# Substitutions in a minibinder against a PemK/MazF family toxin

The target was a type II toxin-antitoxin system PemK/MazF family toxin from the DPANN group.

Target sequence: MIKGEVWLVEFPFADGHEQIGTRPVIIIADTKVNICIVVPLTSNLQALRFPYTIEINPSRKNGLREISVALIFQVRAIDKKRLIKKLGKIEMNVLKEIDLMLKNLLDI

Starting minibinder: SKEETLNVDGVEVIALELDDGSWLVGFESPRGNTFVFAVDRYSEELIEEAVRRILELDRKGAFSSKRGILFANDKYFDVAVRRRRR

The predicted pose of the binder on its target:
């Protein structure tokens, strides 16, 4: 996997053995171990009211089916086993905006 | 899809249901700090308790206001949001 790729991932619910949801994510970093760093996406456009969010229009290149919001404040590590399917790759200008927000969030 | 709004000690709190059934909770403190956290399930009582704890810590200066925006993961709010079972 490569930085900027869009993947569908499996997310566990906190309710124990219960059902697993799926969400698209953007790959931020591939580590040398079985961990990658991702930014989750949501289709709930009301999330744009929160800081560190970016609207992403669907495209053939990125593989998204609907307008999505990148939740940059939810940047997190996941097990690579959670990656189900590559949907596409985010546009370079969007990835640069995400990088700027990540730098600000992390104070780097 | 779903959105809930609460008022906690005069602070408007927005809760948004995410695609995986979890909820995103956000609010701005009187000091101007923005807080966002997630919970596995919507519970008004538990969210209000978490928000009150965050507001108390914010008043005591536990969070830097240098950036005006603070984020917490589940770890910071775990004590205020109870898990049902593993």
């Amino acid at each position: 996997m490569i930085k900027g790729e869009v993947w569908l991932v499996e997310f566990p619910f906190a309710d124990g053995h219960e059902q697993i949801g799926t969400r698209p994510v953007i790959i931020i970093a591939d580590t040398k171990v079985n961990i990658c760093i991702v930014v989750p996406l949501t289709s709930n456009l009301q999330a744009l009211r929160f800081p560190y969010t970016i609207e992403i229009n669907p495209s053939r290149k990125n593989g998204l089916r609907e307008i999505s919001v990148a939740l940059i404040f939810q940047v997190r590590a996941i097990d690579k086993k959670r990656l189900i399917k590559k949907l596409g790759k985010i546009e370079m200008n969007v990835l640069k905006e995400i990088d700027l927000m990540l730098k600000n969030l992390l104070d780097i | 899809s779903k959105e809930e709004t609460l008022n906690v000690d005069g602070v408007e709190v927005i809760a948004l249901e995410l695609d995986d059934g979890s909820w995103l909770v956000g609010f701005e403190s009187p000091r101007g700090n923005t807080f966002v956290f997630a919970v596995d399930r919507y519970s008004e009582e538990l969210i209000e308790e978490a928000v009150r704890r965050i507001l108390e810590l914010d008043r005591k200066g536990a969070f830097s206001s240098k950036r005006g925006i603070l984020f917490a993961n589940d770890k910071y709010f775990d004590v205020a949001v109870r898990r049902r079972r593993r």

All structures and binding effects described here came from computation, not measurement.

## D9N, I14E and R67L

The first design changed D to N at position 9, I to E at position 14 and R to L at position 67. Against the starting sequence, it likely won on binding by a wide margin.

The start had no reliable placement on the target. In the new model, E14 on the binder's second strand formed a salt bridge with target R49, while N9 in a loop and L67 in the second helix made no consistent contact. The charge pairing was an attractive explanation, though the substitutions were not tested separately. This design became the reference, the best so far and the base for further substitutions.

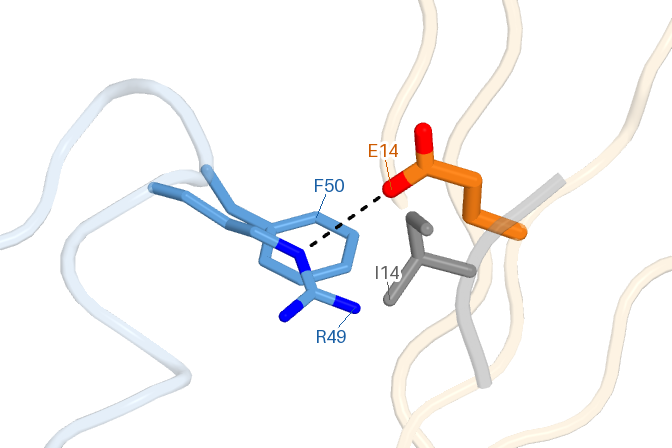
I to E at position 14 near target R49 and F50, with the old side chain in gray, the new one in orange and target residues in blue. Each close-up shows one of several predicted models, with close polar atoms joined by dashes; some don't hold up in repeat predictions, and the text doesn't count them.

## D19E

With D to E at position 19, the variant was probably a stronger binder than the reference.

In this binder loop, both residues lay against target T42 and hydrogen bonded to it and to the backbone of S43. E19 gave up the bond to the S43 side chain. Elsewhere, binder D20 gained contact with target F11 and binder V81 left target A14. The longer side chain may have let the loop settle better, but the contacts offered no clear explanation. E19 was carried forward.

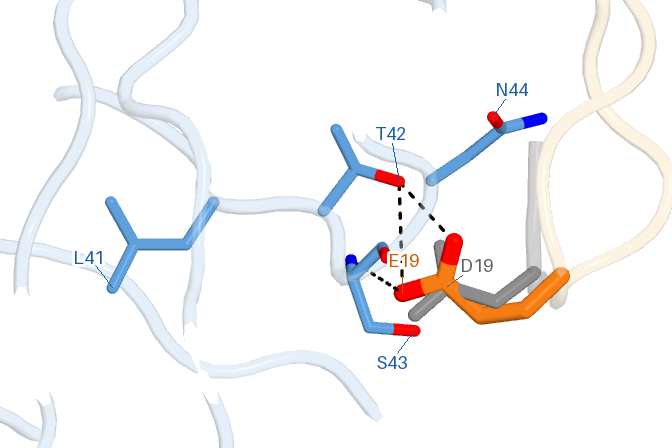
D to E at position 19, beside target L41, T42, S43 and N44.

## N73D

Modelled next, N to D at position 73 looked like a major downgrade in binding.

Binder N73, in the second helix, had rested against target F73 and hydrogen bonded to its backbone. D73 held no lasting contact, and the binder shifted, separating its D20 from target F11 and its K66 from target N104. Aspartate resembles asparagine in shape but adds a charge and cannot donate a side-chain hydrogen bond, and either difference could have mattered. N73 stayed.

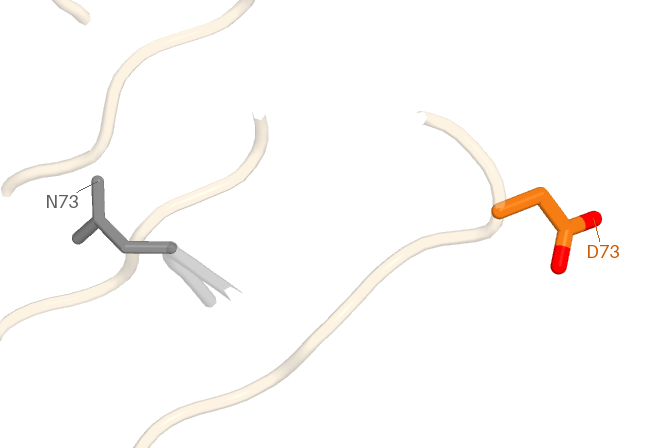
N to D at position 73, with the old binder laid onto the new pose and no target residue near enough to draw.

## L24Y

Adopting L to Y at position 24 was predicted to leave the target held much more weakly.

From the binder's third strand, L24 had nestled among target A47, F50, L71 and F73. With tyrosine, the model could no longer place the binder confidently. A large ring with a polar tip was presumably a poor fit for this hydrophobic patch. The substitution was dropped.

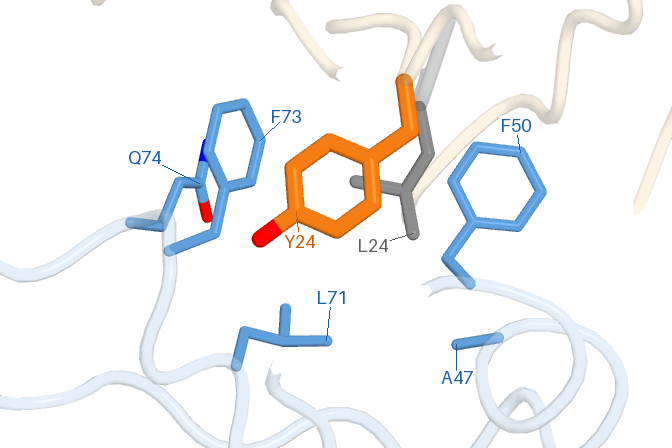
L to Y at position 24, among target A47, F50, L71, F73 and Q74.

## E19K and R84F

With E to K at position 19 and R to F at position 84, the binder plausibly bound far worse in the prediction.

No dependable pose emerged. E19 had hydrogen bonded to target T42 and the S43 backbone, whereas R84, in the third helix, had only grazed target A14, D15 and G16. Lysine cannot accept hydrogen bonds as a carboxylate does, which made it the likelier cause, though F84 could have contributed. Neither was kept.

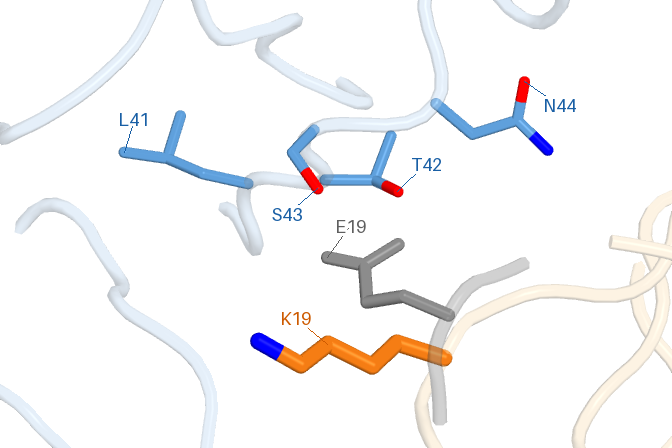
E to K at position 19, near target L41, T42, S43 and N44.

## E3R and N73Q

Placed in the reference, E to R at position 3 and N to Q at position 73 seemed strongly unfavorable to predicted binding.

On the binder's first strand, E3 had formed a salt bridge with target R49, and R3 put a like charge there instead. Binder Q73 leaned on target Q74, abandoning the contact and backbone bond with target F73. Binder L24 and F77 also lost touch with target A47 and F11, respectively, although binder E14 reached target F50. Repulsion and an overlong amide were both reasonable suspects, and the reference stood.

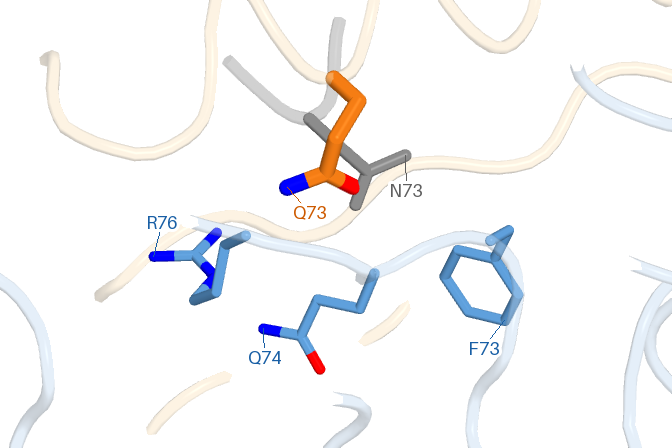
N to Q at position 73, with target F73, Q74 and R76.

## F37L

Against the reference, F to L at position 37 likely lost on binding.

Both side chains, on the binder's fourth strand, only brushed target F73. The losses came in the second helix, where L70 parted from target L106 and N73 lost its bond to the target F73 backbone. This suggested that F37 helped hold the helix in position. It was retained.

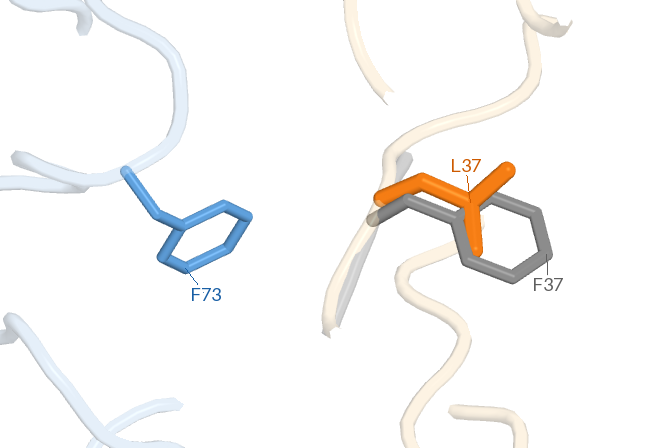
F to L at position 37, next to target F73.

## S22A and L70Q

The variant with S to A at position 22 and L to Q at position 70 was probably a weaker binder than the reference.

S22 on the binder's third strand had touched target F11, and L70 in its second helix had lain against target L105 and L106. Neither replacement kept a stable contact. Polar glutamine is a poor partner for leucines, but its effect could not be separated from that of A22. Both were discarded.

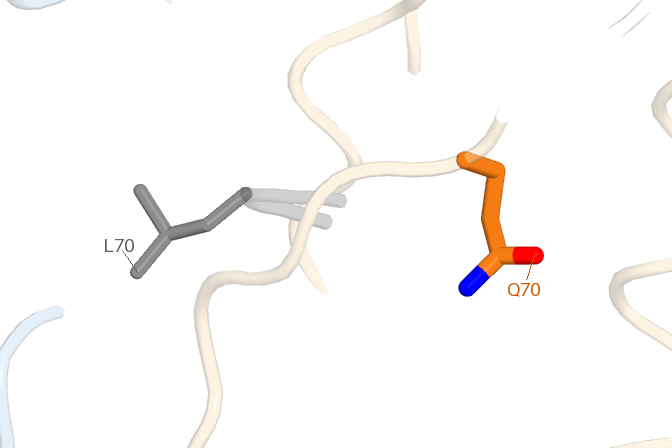
L to Q at position 70, with the old binder laid onto the new pose and no target residue within drawing range.

## V36F and V81F

In silico, V to F at both positions 36 and 81 looked like a severe downgrade in binding.

Binder V36, on the fourth strand, had fitted against target F50, P51 and F73, while binder V81, in the third helix, had touched target F13. With both enlarged, the pose became uncertain. Crowding at the closely surrounded position 36 seemed a likely reason, though it was not isolated. The reference was unchanged.

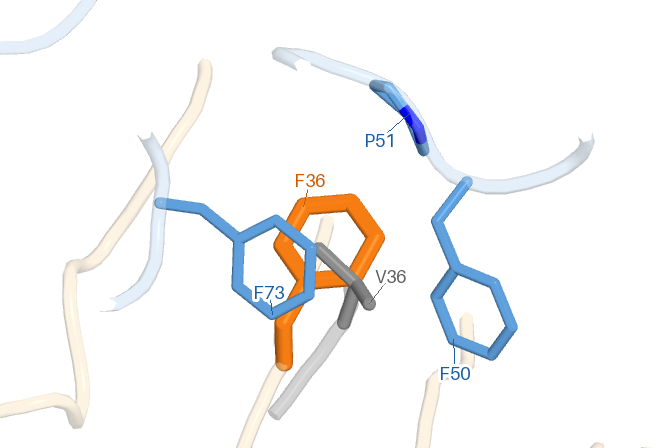
V to F at position 36, facing target F50, P51 and F73.

## K66W

Were K to W at position 66 adopted, the target would be expected to be held more weakly.

From the binder's second helix, K66 had contacted target N104 and L105, hydrogen bonded to the N104 backbone and formed a salt bridge with target D107. W66 merely skimmed L105. The binder moved, bringing its R82 onto target Y52 but pulling its L18, L24 and I69 off target T42, L71 and Y52, respectively. The bulky ring apparently could not replace the polar attachment, so it was not kept.

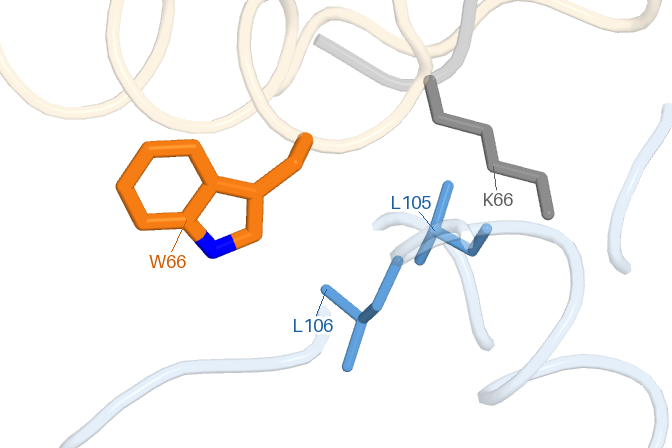
K to W at position 66 near target L105 and L106, with the old binder laid onto the new pose.

## K66N and V81R

With K to N at position 66 and V to R at position 81, the binder plausibly bound better in the prediction.

Binder N66 gave up the salt bridge to target D107 but hydrogen bonded to the backbones of both N104 and L105, and still rested on L105. Backbone groups at the end of a helix often have unsatisfied partners, which could suit a short amide. Binder R81 made no regular contact, and binder N73 lost its backbone bond to target F73. Credit could not be divided, but the salt bridge appeared dispensable. This became the reference.

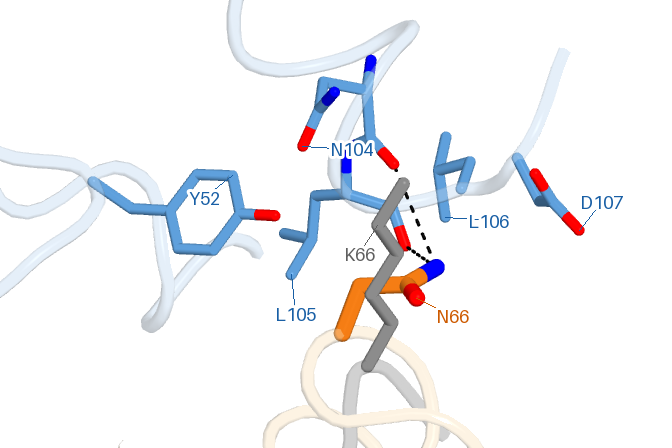
K to N at position 66, with target Y52, N104, L105, L106 and D107.

## A15L and S22T

Together, A to L at position 15 and S to T at position 22 seemed favorable to predicted binding.

On the binder's second strand, A15 had made no persistent contact, and L15 just reached target R49. Binder S22 by now only grazed target R23, while T22 also brushed F11 and Q74. Binder E14 gained contact with target F50, and binder N73 recovered its backbone bond. Since the new side chains touched so lightly, the benefit may have been indirect, perhaps through steadier strands. Both were carried forward.

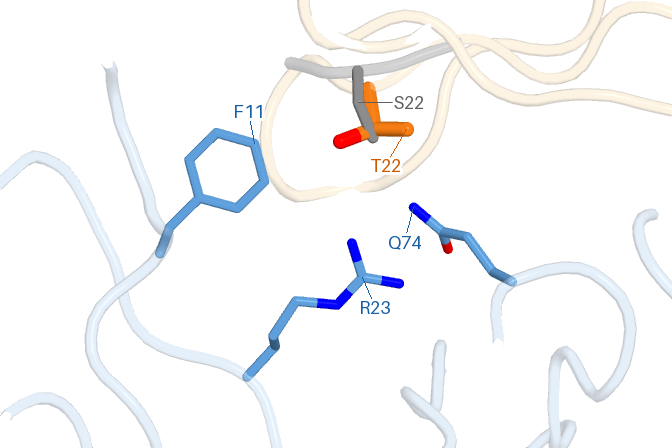
S to T at position 22, near target F11, R23 and Q74.

## I69L

Against the reference, I to L at position 69 likely lost heavily on binding.

I69, in the binder's second helix, had bridged target Y52, F73 and L105, but leucine reached only L105. Binder N66 also lost its bond to the L105 backbone, and binder N73 let go of target F73. Because these side chains are isomers, the position of the branch probably mattered for seating the helix. I69 stayed.

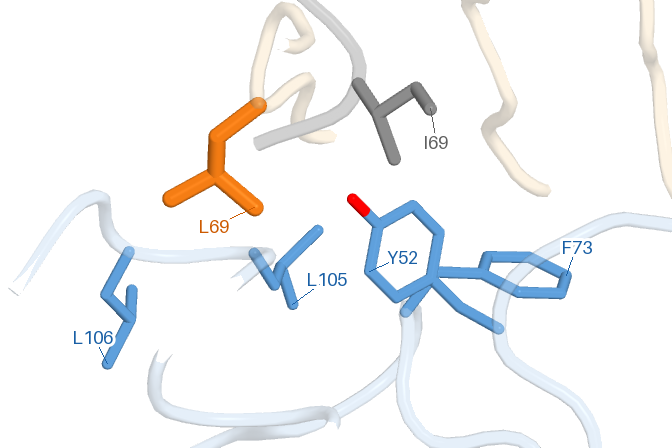
I to L at position 69, among target Y52, F73, L105 and L106.

## E3D and E14F

Versus the reference, the variant with E to D at position 3 and E to F at position 14 was probably the weaker binder.

Both binder glutamates had formed salt bridges with target R49, and E14 had also lain against target F50. D3 kept its charge but hardly reached R49, and F14 had only glancing contact with R49 and F50. Losing the charge pairing probably explained the result, and both glutamates were retained.

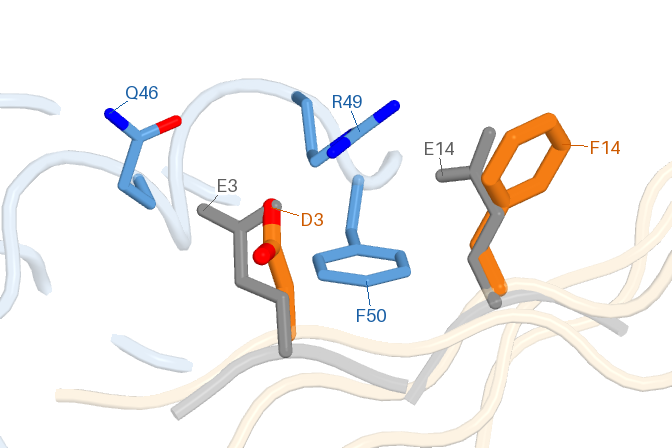
E to F at position 14 and E to D at position 3, near target Q46, R49 and F50.

## L16N and F77A

When modelled, L to N at position 16 with F to A at position 77 looked like a steep downgrade in binding.

L16 on the binder's second strand had covered target N44, Q46, A47 and F50, and F77 in its second helix had met target F11 and R76. The variant had no trustworthy pose. Both substitutions removed hydrophobic surface, so either could have been responsible. Neither was adopted.

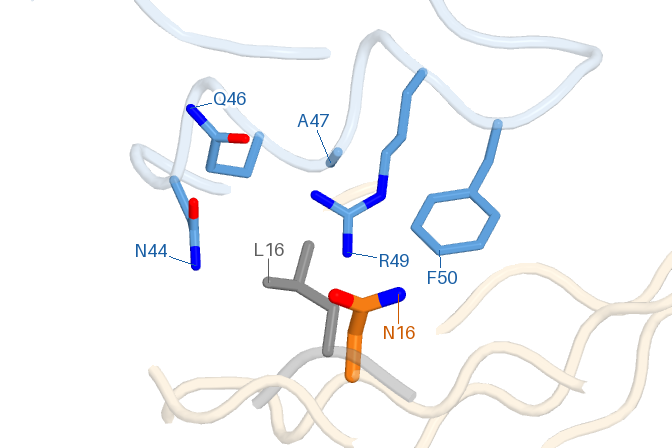
L to N at position 16 near target N44, Q46, A47, R49 and F50, with the variant laid onto the earlier pose.

## L24I and E28R

With L to I at position 24 and E to R at position 28 adopted, the target was predicted to be held more tightly.

Binder I24 kept contact with target F50, L71 and F73 but not A47, and binder F77 left target F11. Position 28, also on the third strand, had no sustained contact before or after. These contacts did not explain the gain, although isoleucine's preference for strands or the change in charge might have helped. Both substitutions were kept.

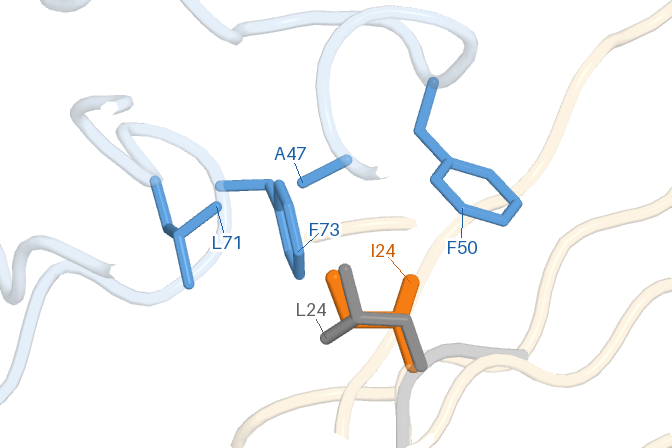
L to I at position 24, with target A47, F50, L71 and F73.

## What the predictions favored

That last design was the best overall, with a confidently modelled interface and far better predicted binding than the start.

Final sequence: SKEETLNVNGVEVELLELEDGTWIVGFRSPRGNTFVFAVDRYSEELIEEAVRRILELDRKGAFSSNLGILFANDKYFDVARRRRRR

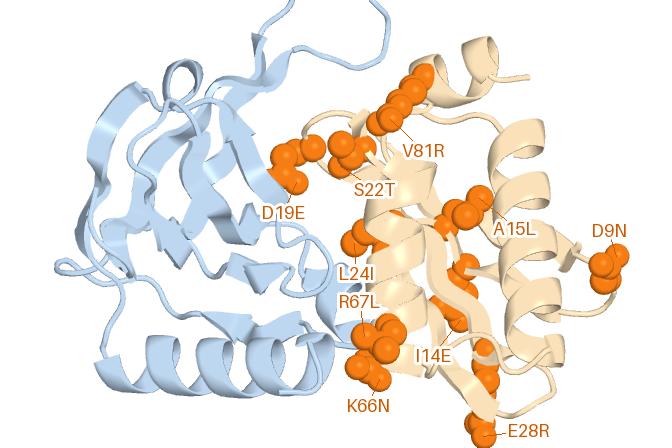
The final complex, with the target in pale blue, the binder in pale orange and side chains that differ from the start as orange spheres.

The predictions favored compact hydrophobic side chains on the binder's strands. L16, I24 and V36 surrounded target F50, with the latter two also meeting target F73. Along the binder's second helix, I69 lay against target Y52 and L105, L70 against L105 and L106, and F77 against R76. Binder F37 seemed to provide support from behind.

Around these, the models preferred glutamates at binder positions 3 and 14 for target R49, and at 19 for target T42 and S43, with binder D20 pairing with target R23. Asparagines at binder positions 66 and 73 suited the target's backbone at N104, L105 and F73.

The clearest things to avoid, each predicted to weaken binding on its own, were bulky rings at binder positions 24 and 66, leucine at 37 or 69, and aspartate at 73. Paired substitutions also argued, less conclusively, against a ring at 36, positive charge at 3 or 19, shortening or removing the acids facing target R49, and giving up hydrophobic side chains at 16, 70 or 77.